Changing the side chains of a nanobody against an HTH domain protein

The target is an HTH domain protein with this sequence: MGSPGRKPTVADEDILAVFRQASDPVLTTQEVSNELEIGHRGTFDRLKKLVEMDDLSMKKVGDTGAVWWYPAALRNKYQS

The binder starts as this nanobody: EVQLVESGGGLVQAGGSLRLSCVASGITDGLEVMAWYRQPPGNERDWVATILDDLTMYADSVKGRFTVSRDNAKNTLYLQMNSLEPEDTATYYCWDLNRRIWGQGTLVTVSS

In silico complex, binder last:
Amino acid sequence: MGSPGRKPTVADEDILAVFRQASDPVLTTQEVSNELEIGHRGTFDRLKKLVEMDDLSMKKVGDTGAVWWYPAALRNKYQS
Amino acid sequence: EVQLVESGGGLVQAGGSLRLSCVASGITDGLEVMAWYRQPPGNERDWVATILDDLTMYADSVKGRFTVSRDNAKNTLYLQMNSLEPEDTATYYCWDLNRRIWGQGTLVTVSS
Repeated sequence: MGSPGRKPTVADEDILAVFRQASDPVLTTQEVSNELEIGHRGTFDRLKKLVEMDDLSMKKVGDTGAVWWYPAALRNKYQS
Repeated sequence: EVQLVESGGGLVQAGGSLRLSCVASGITDGLEVMAWYRQPPGNERDWVATILDDLTMYADSVKGRFTVSRDNAKNTLYLQMNSLEPEDTATYYCWDLNRRIWGQGTLVTVSS
């Protein structure tokens, strides 16, 4: 019953850093996945949890797609 | 099939204005998340602006001078460019983020 701590994990901060560093502040799941060593489904799951924690925002697009953005990075990167 | 076609590019003097259009064809569910990019001669393609619902976002280099908008009834994305500078010289592309489709580009040349 040990914790499965042997998986390489991308920290939430690593995910948020993708948004801070991107030139376009709105990213697709595939664009985020390309910057992380996590597959598309794993990336989607991680991004959804960050939305549930109010760190990210998302909008479903088309039938099966989603776009994501990091509102705090927008405020920090661009002055009001 | 979905295609994006930009228009409105041309030669303009510094300080001038242009409005670019990007008409989407083959779309039945409207424009959702769209962006403008530009590729200066000899350089990489750079992000310019994104529109998502009522939210508009701009690169620092164009903020206050460029305005992105759309008319969903016409499936058309616009970029109004004011106070143009020679550094704005580039081929401008529209980009559909979700469908991952680029337009063919329209050349903007700003002379001093």

All structures and changes in binding described here are computed predictions rather than measurements.

The first mutant makes two swaps in the binder, M57W in CDR2 and N98G in CDR3 (numbering is sequential along each chain), and is superior to the starting design by the score. The methionine lies against target P25, V26 and L74; tryptophan keeps these and reaches target W69 and Y78 too. Glycine gives up most of the asparagine's contact with target V61, while binder L52 gains contact with target V26. A broad ring plausibly covers this nonpolar patch better, though this comparison cannot separate the swaps. Both carry forward into the working design.

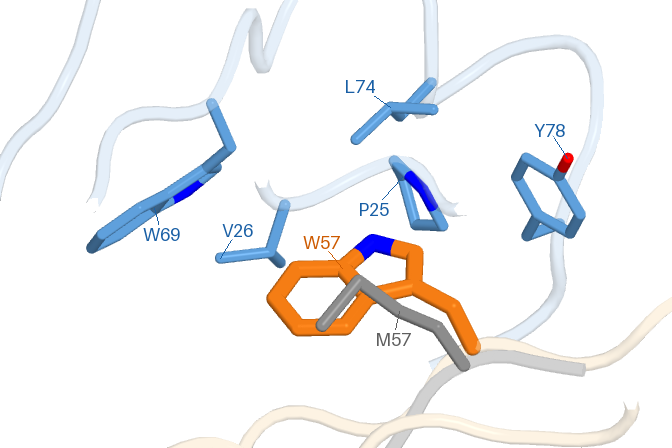
M57W is shown with the old side chain in gray, the new one in orange, and target P25, V26, W69, L74 and Y78 in blue. Each close-up shows one of several predicted models, with close polar atoms joined by dashes; the discussion ignores those that don't recur across predictions.

Pairing L97F with G98D in CDR3 gives a mutant that is far inferior by the score. In the working design, L97 rests on target V26 and G98 only grazes target V61. The mutant has no reliable predicted placement, so its contacts cannot be read. A bulky ring may crowd the site, or a charge may be costly beside valine. Neither swap is kept.

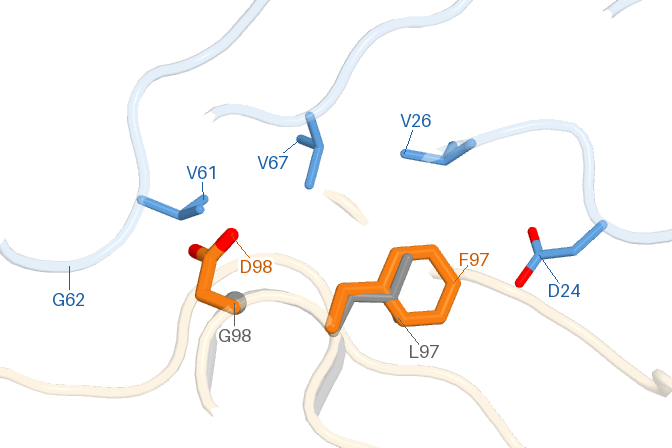
L97F and G98D are overlaid on the earlier design's pose, with target D24, V26, V61, G62 and V67.

With L55I in CDR2, the score is about level, and leucine stays. Leucine leans on target W69, whereas isoleucine, which branches nearer the backbone, makes no lasting contact with the target. Since losing the contact changes so little, it probably contributes little to predicted binding.

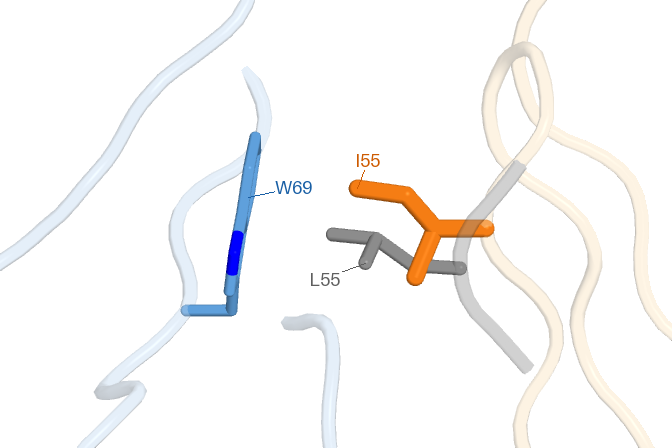
L55I is shown beside target W69.

The next mutant combines A35Q in CDR1 with L52Y in CDR2. By the score it is greatly inferior, and it is dropped. Binder A35 just brushes target D24, and L52 sits against target V26, K59 and W69. Both replacements are larger and more polar, and no dependable complex is predicted. Crowding is a reasonable guess, but either swap could be responsible.

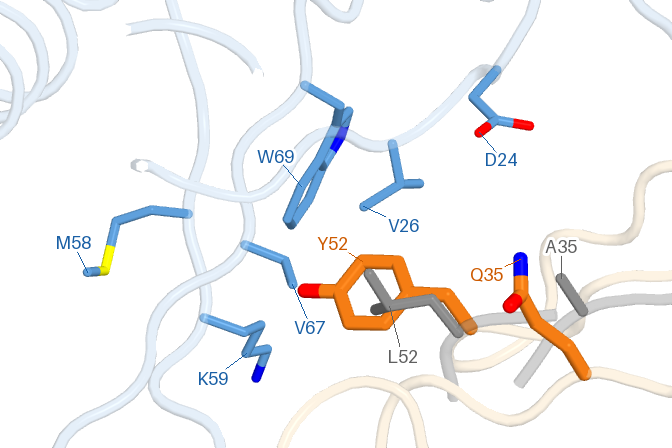
L52Y and A35Q are shown with target D24, V26, M58, K59, V67 and W69.

L52V, made alone, proves superior by the score and joins the working design. Valine meets the same target residues as leucine, V26, K59 and W69, with one carbon fewer. Elsewhere, binder V33 gains contact with target V61. The shorter side chain may let the neighboring CDR1 loop settle closer, which illustrates why it pays to look beyond the swapped residue.

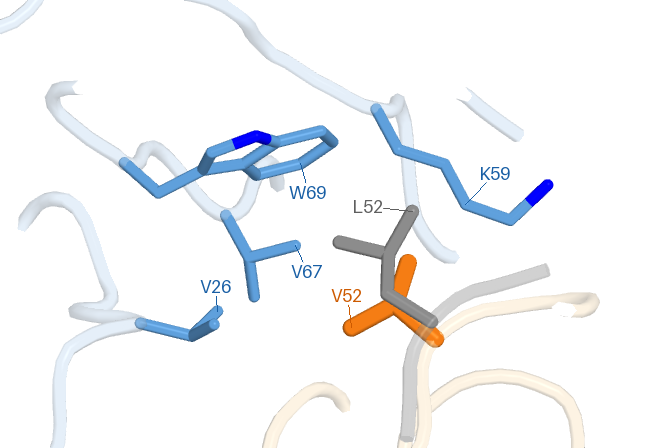
L52V is shown among target V26, K59, V67 and W69.

Y58F in CDR2 leaves the score essentially unchanged. The swap removes a hydroxyl group, and neither ring holds a contact with the target, so there seems to be little at the interface to gain or lose. The working design keeps tyrosine.

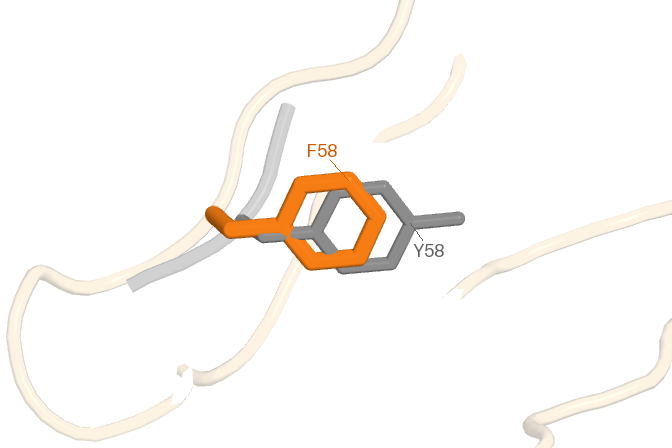
Y58F is shown with no target residue near enough to draw.

Returning to methionine with W57M makes the design far inferior by the score. Both side chains touch target P25, V26 and L74, but only tryptophan reaches target W69. This mutant isolates one of the first pair of swaps and shows that W57 matters in its own right, probably because its wide aromatic surface extends to the target's tryptophan. W57 stays.

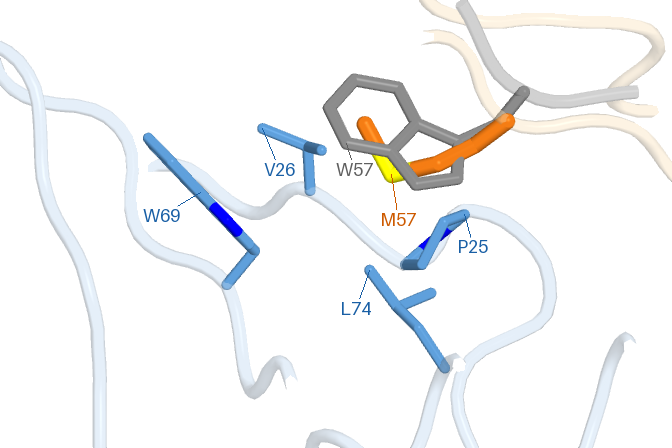
W57M is shown against target P25, V26, W69 and L74.

A mutant carrying T50K in CDR2 and L97I in CDR3 is inferior by a wide margin on the score and is set aside. T50 hydrogen-bonds to target D24 and touches target V26; lysine instead forms a salt bridge with that aspartate and touches target P25. Binder Y37 loses its hydrogen bond to target D24, while binder W57 gains target Y78. L97, by now resting on target V26 and V67, becomes an isoleucine that only skims target T28 and V67. Either the rearranged polar contacts or the looser packing could outweigh the new salt bridge.

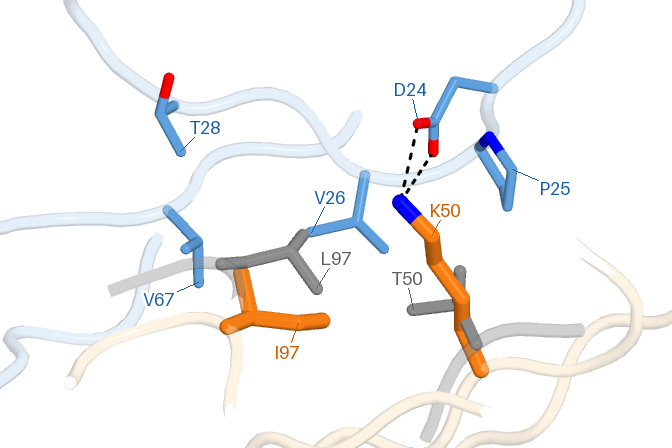
T50K and L97I are shown with target D24, P25, V26, T28 and V67.

D54T in CDR2 scores on a par with the working design and is not adopted. Neither aspartate nor threonine engages the target consistently here. Although the position lies between two contacting residues, its negative charge appears dispensable.

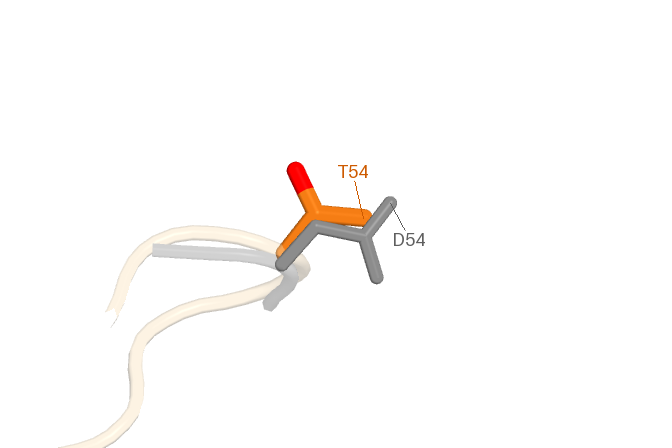
D54T is shown with no target residue in drawing range.

Together, L55Y in CDR2 and G98K in CDR3 are far inferior by the score, so the working design stands. They replace a leucine lying on target W69 and a glycine at the edge of target V61, and the mutant cannot be placed on the target with confidence. The larger ring may not fit, or the long charged lysine may suit its nonpolar neighbor poorly; there are no new contacts to decide between these ideas.

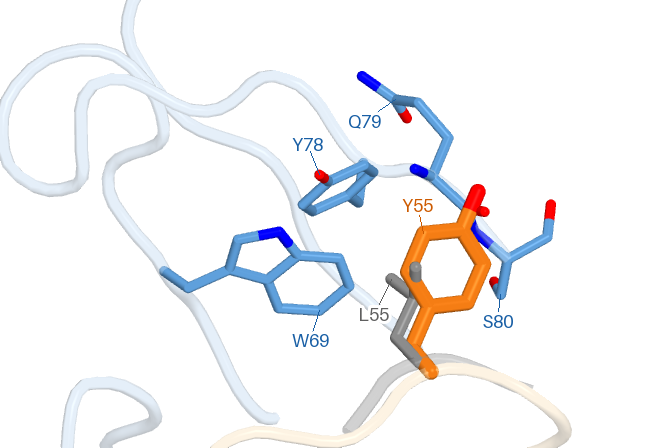
L55Y is overlaid on the earlier design's pose, near target W69, Y78, Q79 and S80.

After W95Q in CDR3, the score is much the same, and tryptophan is retained. Neither side chain has a persistent target contact. There are indirect changes, however: binder W47 loses touch with target S23, and binder T50 loses its hydrogen bond to target D24. That suggests neither interaction is essential.

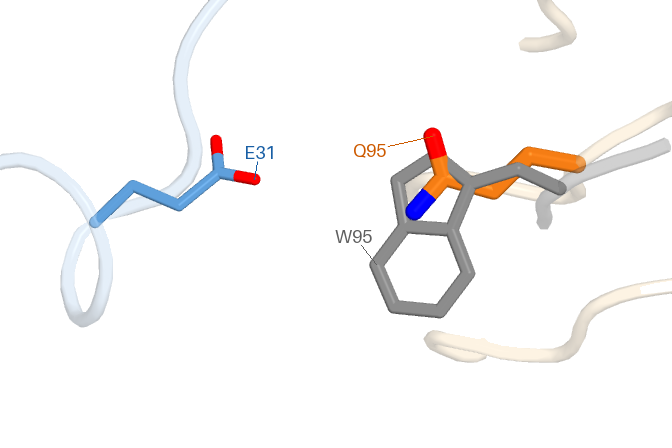
W95Q is shown with target E31.

T50K now comes alone, and the score rates it far inferior. In place of threonine's hydrogen bond to target D24 and packing against target V26, lysine lies against target D24 and P25, forms a salt bridge with the former and hydrogen-bonds to the backbone of target V26. Binder W47 adds a hydrogen bond to the backbone of target S23, and binder W57 reaches target Y78. Yet binder Y37 again loses its bond to target D24. That loss, or the cost of burying a long charged side chain, may outweigh all the gains. More contacts need not mean stronger predicted binding, and T50 stays.

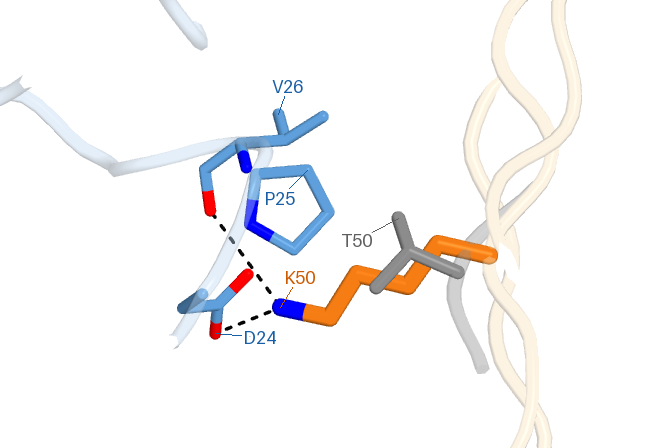
T50K is shown beside target D24, P25 and V26.

Swapping in two lysines, L55K in CDR2 and R100K in CDR3, yields a mutant that is inferior by the score and is not kept. K55 loses leucine's contact with target W69. R100 barely reaches target Q30, and K100 is similarly marginal against target T28 and Q30. Because L55I shed the same contact without penalty, the contacts alone do not explain the decline; the new charge at binder position 55 is one possibility.

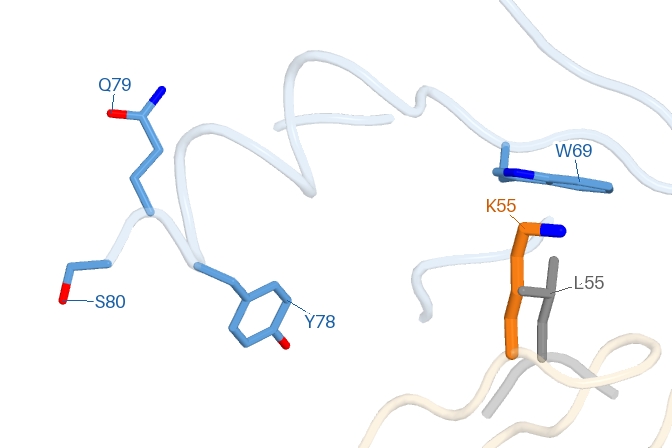
L55K is shown near target W69, Y78, Q79 and S80.

The acidic pair L55D and G98E is greatly inferior by the score and is discarded. Aspartate lacks leucine's contact with target W69. Glutamate does more than glycine, lying against target V61 and hydrogen-bonding to the backbone of target G62. Carboxylates are costly to pull out of water, and neither finds a positive partner on the target, which may explain the result without showing which swap is responsible.

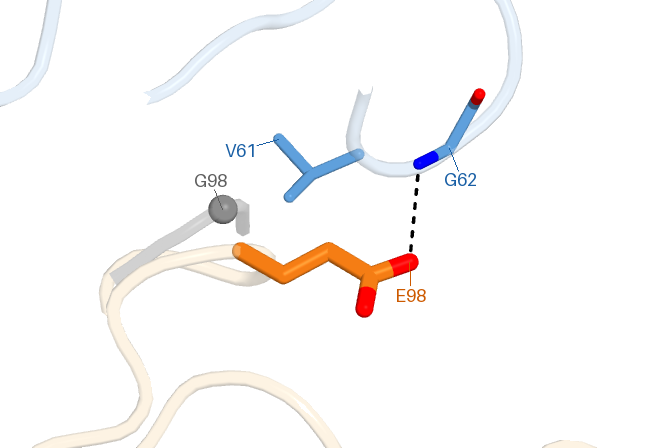
G98E is shown with target V61 and G62.

Next come V52I and G98N, which by the score are far inferior to the working design and leave it unchanged. Isoleucine keeps valine's contacts with target V26 and W69 but loses target K59. Asparagine restores the starting design's contact with target V61. An extra carbon at binder position 52 may be too much, consistent with valine's advantage over leucine, but a polar amide against the target's valine could also contribute.

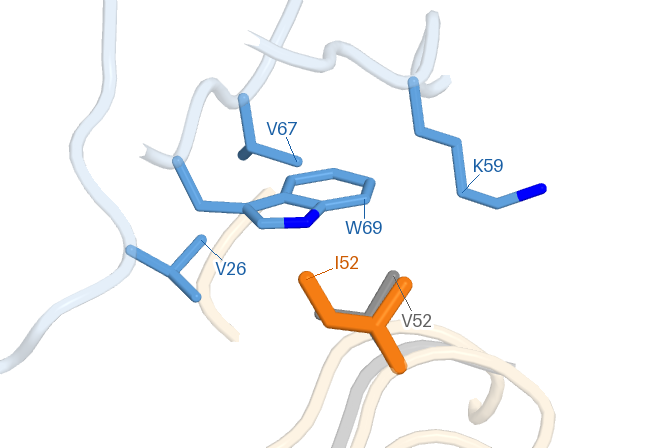
V52I is shown among target V26, K59, V67 and W69.

Combining L97A with G98D gives a far inferior score, and neither swap carries forward. No trustworthy pose emerges. Alanine is probably too short to cover target V26 and V67 as leucine does, and aspartate would bring a charge close to target V61. Both mutants containing D98 lack a reliable pose, but both also replace L97, so the effects remain entangled.

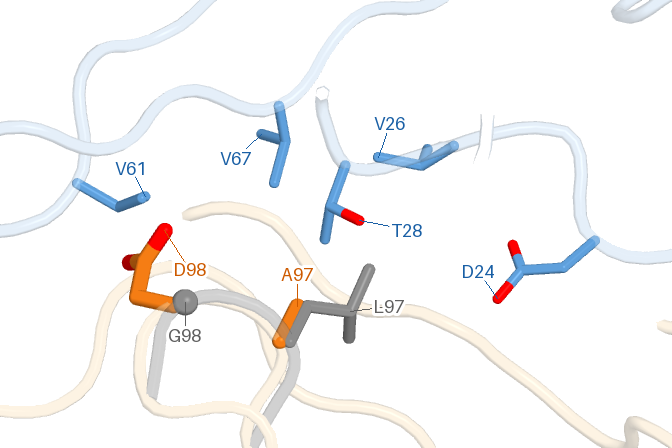
L97A and G98D are overlaid on the earlier design's pose, with target D24, V26, T28, V61 and V67.

The CDR2 mutant with V52Y and D53T is much inferior by the score and is dropped. In the working design, V52 nestles against target V26, K59 and W69, while D53 lies along that lysine and forms a salt bridge with it. The mutant's placement is uncertain. Threonine cannot supply the negative charge, and tyrosine may overfill a space that suits valine, as suspected for L52Y.

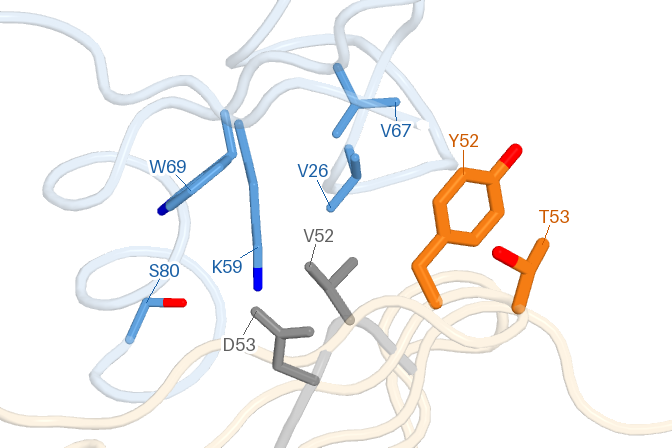
V52Y and D53T are shown with target V26, K59, V67, W69 and S80.

In CDR3, G98V with R100T is superior by the score, and both swaps enter the working design. Valine sits against target V61, which glycine hardly reached. Threonine gives up arginine's glancing contact with target Q30, and binder W57 loses target L74. Valine against valine offers nonpolar packing without burying a charge or an amide, a plausible advantage over the other side chains tried at binder position 98. Still, removing the arginine may also help, and no mutant separates the two.

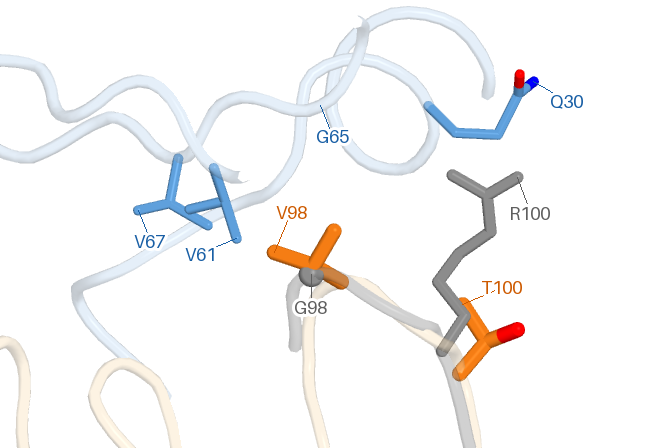
G98V and R100T are shown with target Q30, V61, G65 and V67.

This working design is the best overall. It carries L52V, M57W, N98V and R100T, is far superior to the start by the score, and has a confidently predicted interface. Its sequence is: EVQLVESGGGLVQAGGSLRLSCVASGITDGLEVMAWYRQPPGNERDWVATIVDDLTWYADSVKGRFTVSRDNAKNTLYLQMNSLEPEDTATYYCWDLVRTIWGQGTLVTVSS

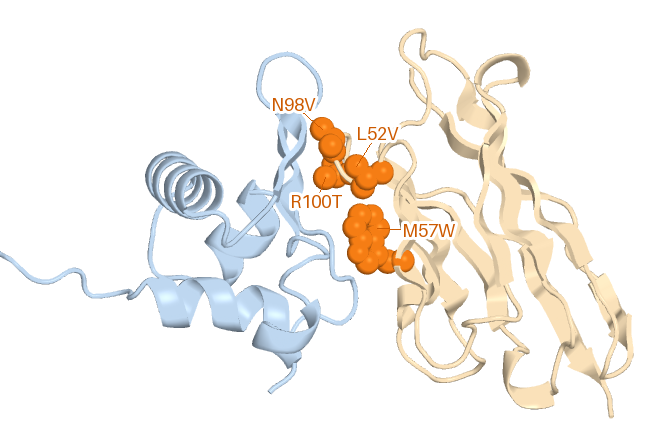
The whole final complex is shown with the target in pale blue, the binder in pale orange and the side chains that differ from the start as orange spheres.

The predictions favor a binder that covers the target's nonpolar P25, V26, V61, V67 and W69 with side chains of closely matched size. The firmest evidence, from single swaps, supports a broad aromatic tryptophan at binder position 57, a compact valine at 52 and threonine over lysine at 50. Paired swaps suggest keeping leucine at 97, against target V26 and V67, and a small nonpolar residue such as valine at 98, against target V61.

Around this core, the favored design has binder Y37 and T50 hydrogen-bonding to target D24, and binder D53 pairing with target K59. Binder W47 covers the target loop from S23 to P25, and binder V33 meets target K59 and V67. Binder positions 54, 58 and 95 each tolerate the swap tried, and 55 accepts either leucine or isoleucine.

The predictions argue most clearly against lysine at binder position 50, despite its salt bridge, and against giving up the tryptophan at 57. With less certainty, because those swaps came in pairs, they also disfavor isoleucine or tyrosine at 52, replacing the leucine at 97, and charged side chains at 55 or 98.